Side-chain replacements in a minibinder against a Neisseriales protein

The target was a surface-adhesin protein E-like domain-containing protein from Neisseriales.

Target sequence: MTRWSALAAALLAAPPALAADWLVYEAGEALELAIDRDAVWRENGLVHFVNQERFAERRYDKRYNVRYAIRRSEGWADCGRYRYQLVSSSYHSASGRTLYATLFPLQSYNRSWQPVYEGSVADAMLTRVCELGRSAPNKKSPTP

Starting minibinder: MTEEEFERLFRELKRAGQRFMRDMSEENAERYNDLQLELAQAALDSDNEEYYERYMSALRKFWKKVRRAYLRAQLRQ

Predicted complex (target, then binder):
């Protein structure tokens, strides 16, 4: 909220309409969680989403020897069965610059769908994704 | 890094991406991820904005393909 105050002098100039629209759904002292409202849409009975984790302290990925402040994860939610699968993650500096990204394999079908435990972070995420999905655009896939 | 080295990594990454699209296995994902990381780090370490922009453009384009492939795979039983 304080960041928006810094722009009060620009009443006639709207912020860029193309900026991501992060909706914070969980906030603690170590971690902030948000969904990009502009990346929520329905397609073929699933809901697309992008989740963002902002860490108060930078994380160190030992495998890749990279420090990052933000992790964004893209996936598909099955709101009917209350499960999801991740497609990819990206890792960012505090300013949002992409440092690297990773793909999740799909051939391991049982590991593609993530269990959702009641009260977990995934439960909070999926609840919000599925709420947003009910009013989100429905993108029509081409019919052969 | 030289432009020739960047172009070689870029071609290898493209081939690894195509392989992953044909077979979305753990092995093919790891190969793509390793090459993608190598290219990203090389672009960032060189402080070459053109290389970084090319890396980002390729990443965004490929991510569109991947998200749709996951969707199509879910429609198969």
């Amino acid at each position: 909220m304080t960041r928006w105050s810094a722009l009060a002098a620009a009443l006639l100039a709207a912020p860029p309409a193309l900026a991501a629209d992060w909706l914070v759904y969980e906030a603690g002292e170590a971690l902030e969680l948000a969904i990009d409202r502009d990346a929520v849409w329905r397609e073929n009975g699933l809901v697309h989403f992008v989740n963002q984790e902002r860490f108060a302290e930078r994380r160190y990925d030992k495998r890749y020897n990279v420090r990052y402040a933000i992790r964004r994860s893209e996936g598909w939610a099955d709101c009917g069965r209350y499960r999801y699968q991740l497609v990819s993650s990206s890792y960012h500096s505090a300013s949002g610059r992409t440092l690297y990204a990773t793909l999740f394999p799909l051939q391991s079908y049982n590991r593609s769908w993530q269990p959702v435990y009641e009260g977990s972070v995934a439960d909070a995420m999926l609840t919000r994704v599925c709420e947003l999905g009910r009013s989100a655009p429905n993108k029509k896939s081409p019919t052969p | 890094m030289t432009e020739e080295e960047f172009e070689r990594l870029f071609r290898e990454l493209k081939r690894a991406g195509q392989r992953f699209m044909r077979d979305m296995s753990e092995e093919n994902a790891e190969r793509y991820n390793d090459l993608q990381l190598e290219l990203a780090q090389a672009a960032l370490d060189s402080d070459n904005e053109e290389y970084y922009e090319r890396y980002m453009s390729a990443l965004r384009k490929f991510w569109k393909k991947v998200r749709r492939a996951y969707l199509r795979a879910q429609l198969r039983q």

Binding was never measured; every structure and effect described here came from a structure prediction model.

The first trial was Q36T. Gln36, in the binder's second helix, lay against the target's Ala101 and hydrogen-bonded to its backbone. The variant came out far behind the starting design in the prediction. The model could not place it on the target with confidence. Threonine is probably too short to reach that backbone, and its branching near the main chain also suits a helix poorly.

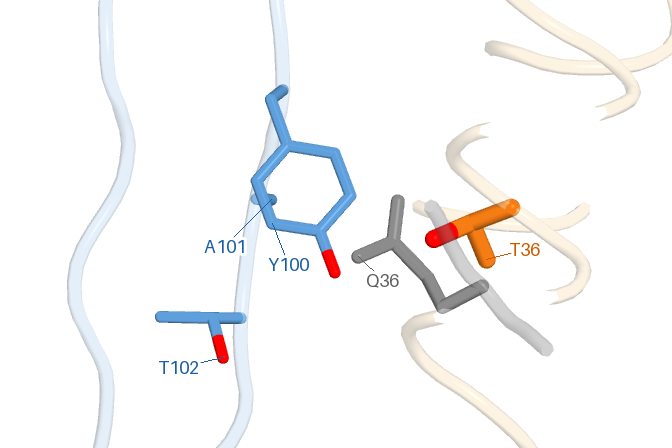
Q36T beside target Tyr100, Ala101 and Thr102, with the old side chain in gray, the new one in orange and target residues in blue. These views use one predicted model apiece and draw its polar contacts as dashes; the discussion ignores those that don't recur across predictions.

Trial 2 made the replacement L37M, where the binder's leucine rested against the target's Tyr64 and Tyr100. The prediction put it far behind the start. Methionine touched the same tyrosines, and binder Gln36 gained contact with Tyr100, so the contacts did not explain the drop.

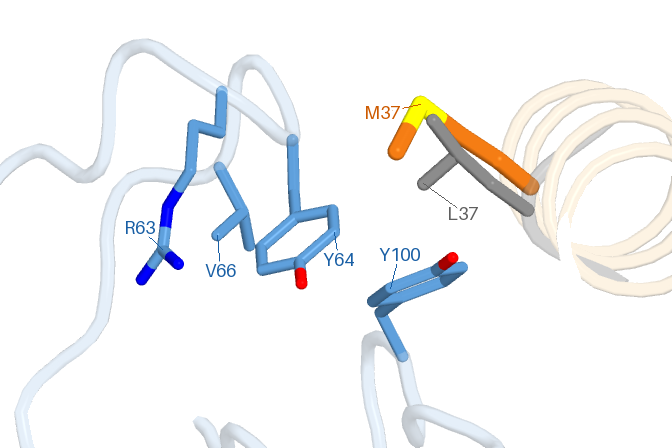
L37M with target Arg63, Tyr64, Val66 and Tyr100.

Trial 3 combined F20Y+M56I. Phe20, in the binder's first helix, touched target Leu103, while Met56, in the third, touched target Thr98. This pair came out behind in the prediction. Both new residues kept those partners. An added hydroxyl near a leucine or a stiffer side chain at position 56 might have been unfavorable, but the trial could not separate them.

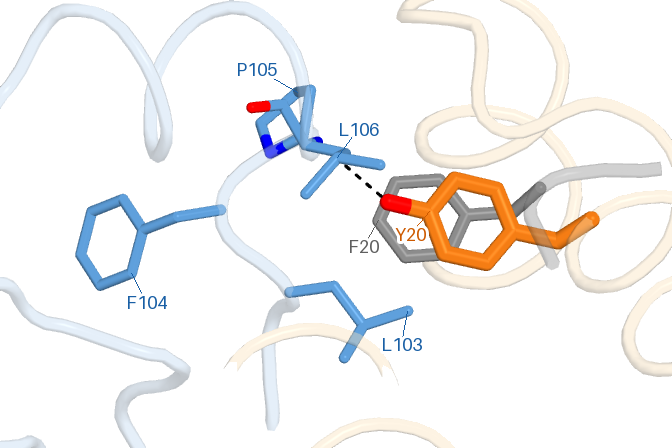
F20Y with target Leu103, Phe104, Pro105 and Leu106.

Trial 4, Q36M, returned to the binder glutamine that bonded to the backbone of target Ala101. In the prediction it fell far behind the start. Methionine merely grazed target Tyr100, and the hydrogen bond was gone. Methionine has roughly glutamine's reach but no amide, which suggested that length alone was not enough beside this strand.

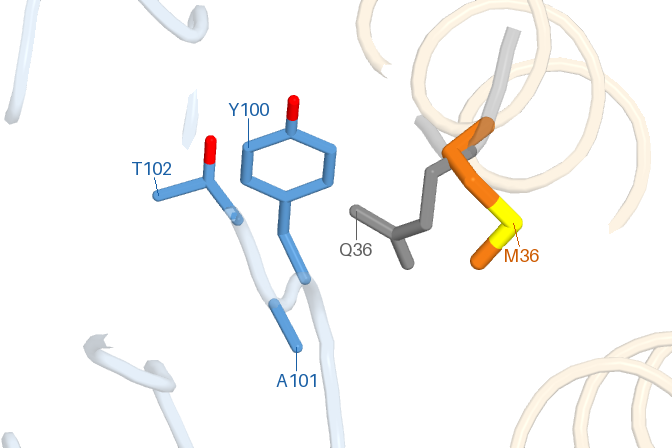
Q36M with target Tyr100, Ala101 and Thr102.

In trial 5, F20W+L44D altered the binder's Phe20, next to target Leu103, and its Leu44, which leaned on target Arg97 and Leu99. The result was far behind in the prediction, with no reliable docked arrangement. Tryptophan may have been too bulky, or aspartate may have been a poor substitute for nonpolar contact, even with an arginine nearby.

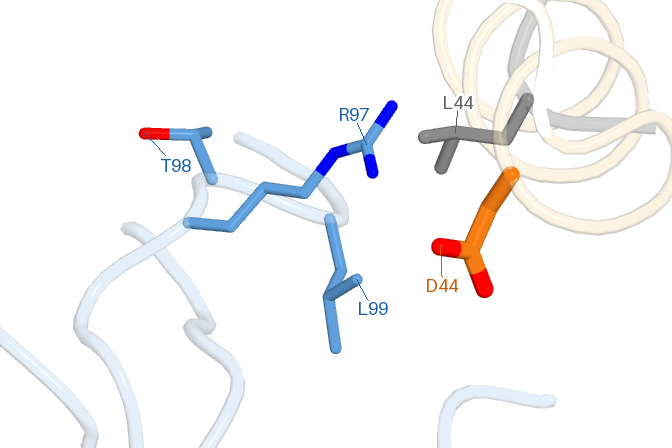
L44D with target Arg97, Thr98 and Leu99.

Trial 6 was L44F+L71I. Binder Leu44 met target Arg97 and Leu99, and Leu71, in the binder's third helix, met target Glu43, Leu46 and Trp76. The prediction left this variant far behind, and its position on the target was uncertain. Both replacements stayed hydrophobic, so shape may have mattered at one site or both.

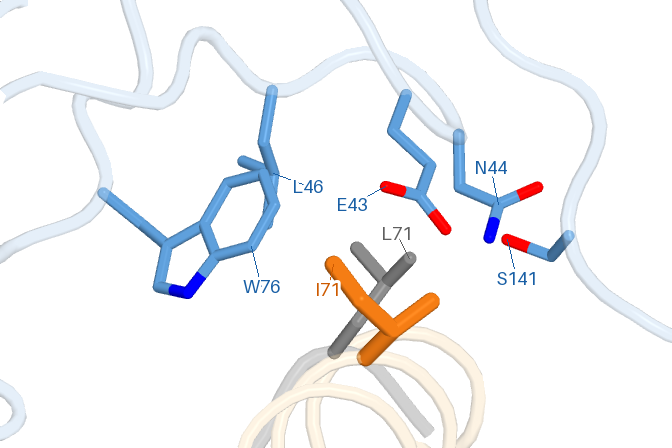
L71I with target Glu43, Asn44, Leu46, Trp76 and Ser141.

Trial 7 introduced A29L in the binder's second helix, where the small alanine touched target Pro105. It came out far behind the start in the prediction. Leucine reached target Leu103 and Phe104 as well, but binder Phe20 and Tyr32 lost Leu103, and binder Met24 lost its backbone hydrogen bond to target Leu106. The branched side chain seemed to have gained its contacts at its neighbors' expense.

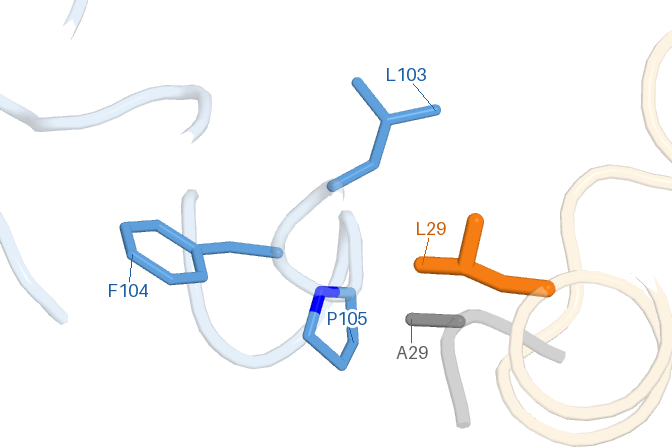
A29L with target Leu103, Phe104 and Pro105.

Trial 8 paired Y55V+Y70L in the binder's third helix. Tyr55 only brushed the target from Thr98 to Ala101. Tyr70 lay against target Gln85, Val87 and Leu106 and hydrogen-bonded to the backbone of Phe104 and Pro105. Far behind was where the prediction placed this pair, and no dependable complex emerged. Losing Tyr70's ring and hydroxyl was a plausible cause, though Tyr55 might have supported the binder's own fold.

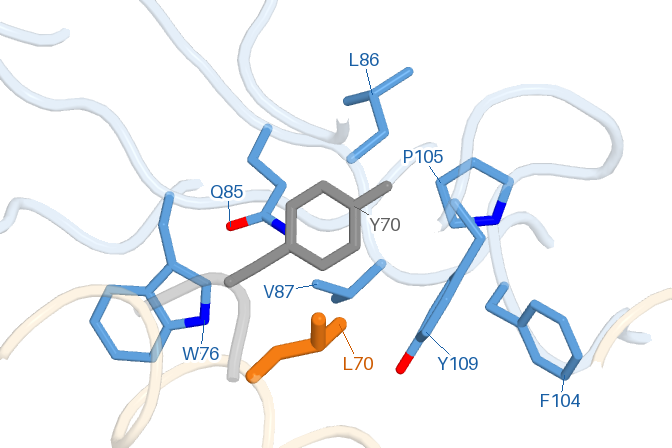
Y70L with target Trp76, Gln85, Val87, Phe104 and Pro105 among the surrounding residues.

For trial 9, Q36K+M56Y replaced the binder glutamine bonded to target Ala101 and the methionine beside target Thr98. The design landed far behind in the prediction. Lysine kept a hydrogen bond to the Ala101 backbone, but the binder shifted, Tyr56 touched target Leu11 instead, and binder Met24 and Glu26 lost target Leu106 and Pro105. Either the new charge or the larger ring could have moved it; keeping the bond was not sufficient.

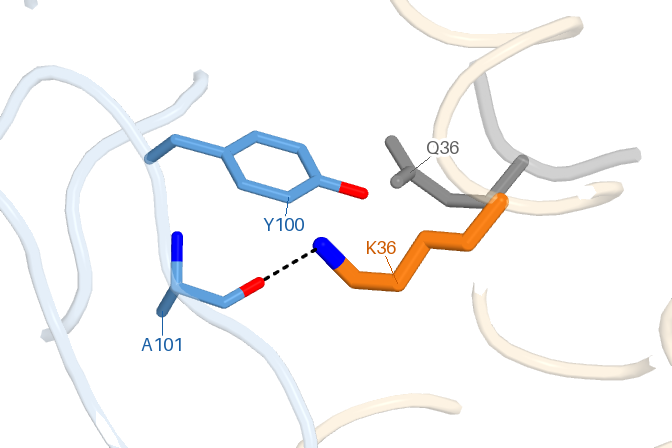
Q36K with target Tyr100 and Ala101, the old binder laid onto the new pose.

Trial 10 tested M24L+L59K. Met24, in a binder loop, touched target Leu106 and shared a backbone-to-backbone hydrogen bond with it, while binder Leu59 sat against target Ala101. The prediction had the pair far behind the start. All these contacts survived, leaving the result unexplained. Placing lysine's charge in a nonpolar spot was one possible cost.

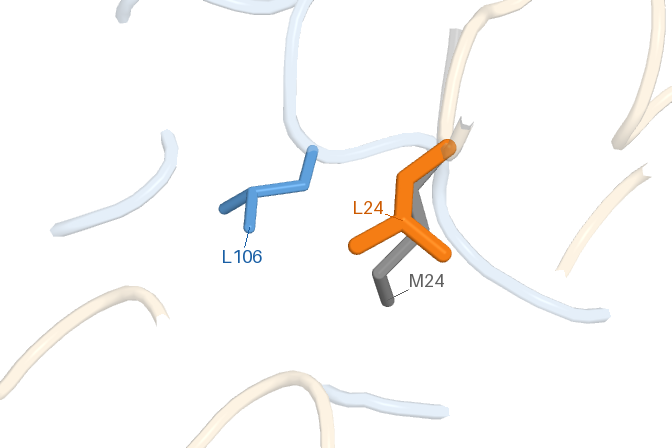
M24L with target Leu106.

Trial 11 made E26D+A29R, changing binder residues that both touched target Pro105. This variant came out ahead in the prediction and became the best design so far. Asp26 only skimmed target Pro105 and Gln107, whereas Arg29 lay along Leu103, Phe104 and Pro105 and hydrogen-bonded to the Leu103 backbone. Binder Met24 lost its backbone bond, but binder Gln74 gained contact with target Trp76, and binder Gln77 bonded to target Ser112.

Unlike leucine, arginine arrived without parting binder Phe20 and Tyr32 from Leu103, perhaps because its flexible stem could fit between them and the target. Neither replacement was tested alone, so the credit belonged to the pair, and both were carried forward.

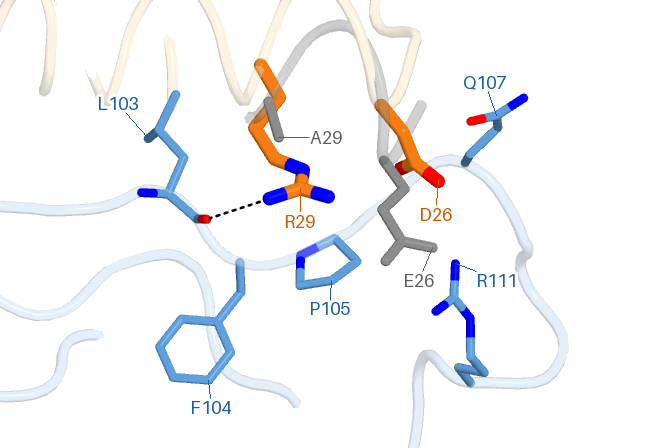
E26D+A29R with target Leu103, Phe104, Pro105, Gln107 and Arg111.

Trial 12 applied R29Y+Y52A to that design. Binder Arg29 covered target Leu103 to Pro105, and binder Tyr52 rested on target Arg97 while bonding to the Thr98 backbone. The prediction set it far behind the best design so far. Tyr29 touched Leu103 and bonded to target Thr102, but Ala52 made no lasting contact. The binder moved, and its Asn33 lost a hydrogen bond to the Leu103 backbone. Disturbing both ends of the same target strand probably unsettled the fit.

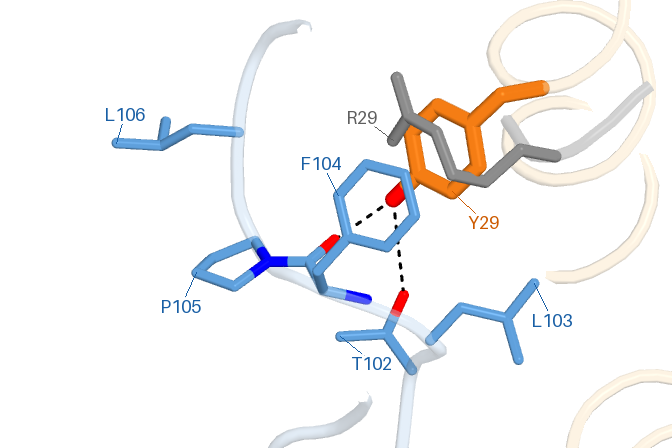
R29Y with target Thr102, Leu103, Phe104, Pro105 and Leu106.

Trial 13 was Q74I, near the end of the binder's third helix. The glutamine touched target Trp76, Gln85 and Trp113 and hydrogen-bonded to Gln85. In the prediction the variant came out ahead, making it the best design so far, and Ile74 was carried forward. Isoleucine kept the same neighbors without the hydrogen bond. A sizable nonpolar side chain probably suited the tryptophan rings better than an amide, which is costly to take out of water.

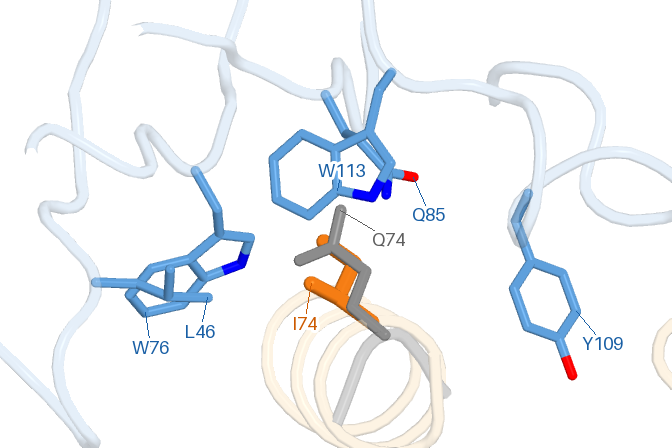
Q74I with target Leu46, Trp76, Gln85, Tyr109 and Trp113.

Trial 14 joined Q36M+I74V, replacing the binder's hydrogen-bond partner for target Ala101 and its isoleucine against target Trp76, Gln85 and Trp113. The combination fell far behind the best design so far in the prediction. The binder shifted, Met36 hardly met target Tyr100 and Ala101, and Val74 touched target Trp76, Val87 and Leu106. Q36M had already been costly alone, so this trial revealed little about valine.

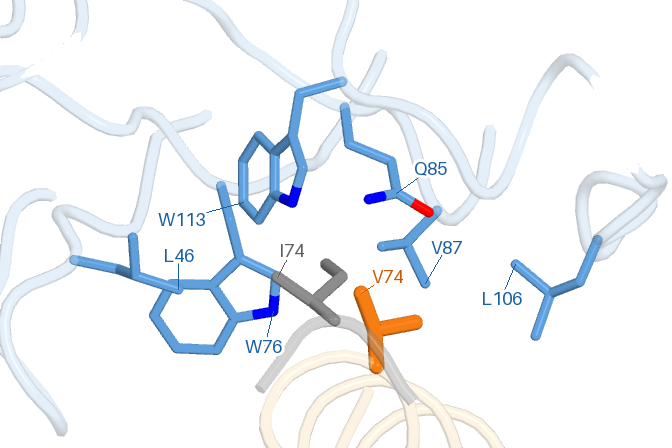
I74V with target Leu46, Trp76, Gln85, Val87, Leu106 and Trp113.

Trial 15 took I74V by itself, shortening the binder side chain that touched target Trp76, Gln85 and Trp113. It came out far behind in the prediction. Valine retained only Gln85. Elsewhere, binder Leu59 lost target Ala101, and binder Trp63 lost its hydrogen bond to target Ser88. Valine is just one carbon smaller than isoleucine, yet that carbon appeared necessary for reaching the tryptophans.

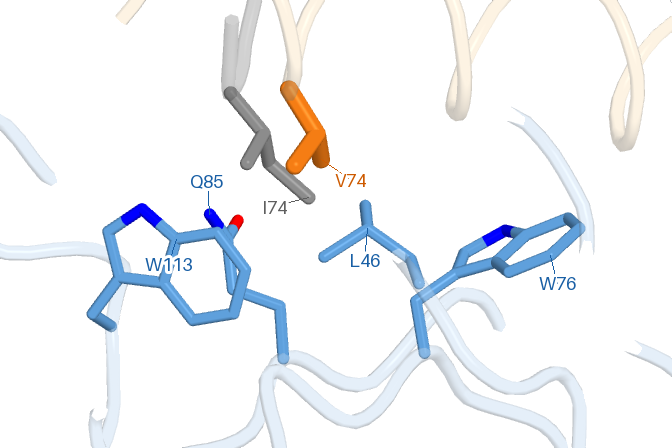
I74V with target Leu46, Trp76, Gln85 and Trp113.

In trial 16, R29E+Y52S changed the binder arginine lying along target Leu103 to Pro105 and the tyrosine that met target Arg97 and Thr98. The prediction placed it far behind the best design so far. Glu29 touched Pro105 and bonded to the backbone of target Leu106, Ser52 had no persistent partner, and binder Phe20 and Tyr32 lost Leu103. Reduced coverage of that leucine may have hurt, but so may the loss of Tyr52.

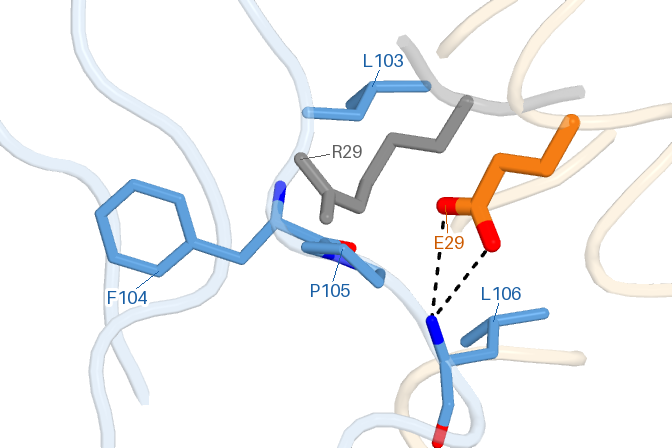
R29E with target Leu103, Phe104, Pro105 and Leu106.

Trial 17 made Q36M alone on the best design so far, where binder Gln36 still touched target Ala101 and bonded to its backbone. Again the replacement came out far behind in the prediction. Methionine made only glancing contact with target Tyr100 and Ala101, and binder Trp63 lost its bond to target Ser88. The replacements retained elsewhere had apparently not made the glutamine dispensable.

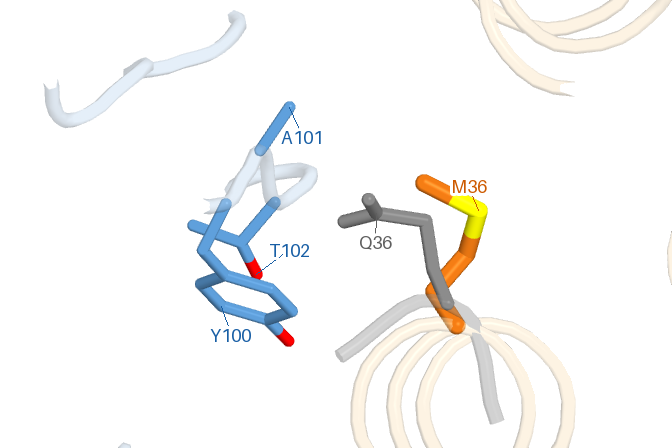
Q36M with target Tyr100, Ala101 and Thr102.

Trial 18 combined Q41S+Y70F. Binder Gln41 hydrogen-bonded to the backbone of target Leu99, and binder Tyr70 did so to Phe104 while touching target Val87 and Leu106. The pair came out behind the best design so far in the prediction. Ser41 made no consistent contact, and Phe70 kept Val87 and Leu106 but had no hydroxyl to bond with. Losing either backbone bond could have accounted for the drop.

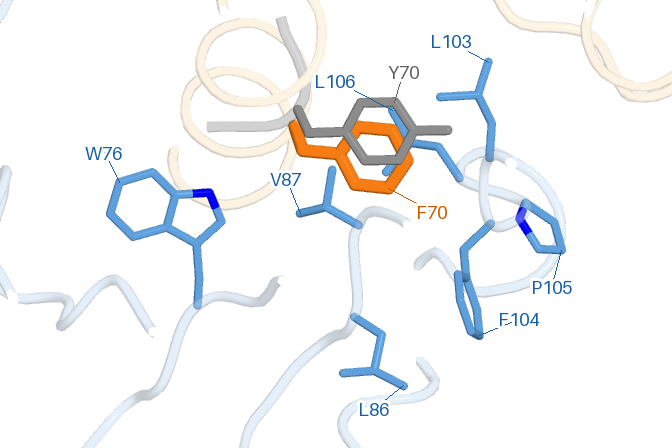
Y70F with target Trp76, Val87, Leu103, Phe104 and Leu106 among the surrounding residues.

The best design overall was the one from trial 13, carrying E26D+A29R+Q74I. It came out far ahead of the start in the prediction, with a confidently modelled interface.

Final minibinder: MTEEEFERLFRELKRAGQRFMRDMSDENRERYNDLQLELAQAALDSDNEEYYERYMSALRKFWKKVRRAYLRAILRQ

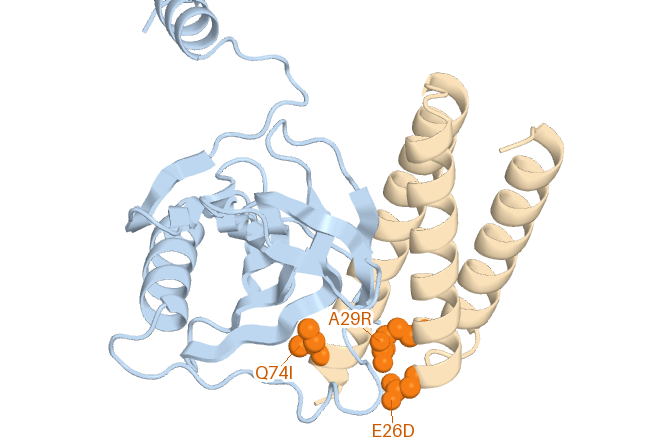
The whole final complex, with the target in pale blue, the binder in pale orange and side chains that differ from the start as orange spheres.

The predictions favored a binder that followed the target strand from Leu99 to Phe104 and offered hydrogen bonds to its backbone. Binder Gln41, Gln36, Asn33 and Tyr70 did this, with Tyr52 bonding to the adjoining Thr98. The evidence was clearest at position 36, where glutamine was preferred to threonine or methionine. Nonpolar cover accompanied these bonds: binder Phe20, Tyr32, Trp63 and Val66 gathered around target Leu103, Leu59 met Ala101, and Leu37, preferred to methionine, met Tyr64 and Tyr100. Beside target Leu103 to Pro105, the favored choice was a long, flexible Arg29 together with Asp26.

At the target's Trp76 and Trp113, the predictions favored isoleucine at binder position 74, hydrophobic and long enough to reach both rings. Binder Arg67, Glu49 and Asp34 formed salt bridges with target Glu74, Arg97 and Arg63, respectively, although these were never varied, and neither were Asn33 and Trp63.

The predictions argued against removing side chains that bonded to the target's backbone, placing leucine at binder position 29, or trimming position 74 to valine. Designs that gave up the binder's Tyr52, Tyr70 or Leu44 also fell behind, though always with a second replacement that may have shared the blame.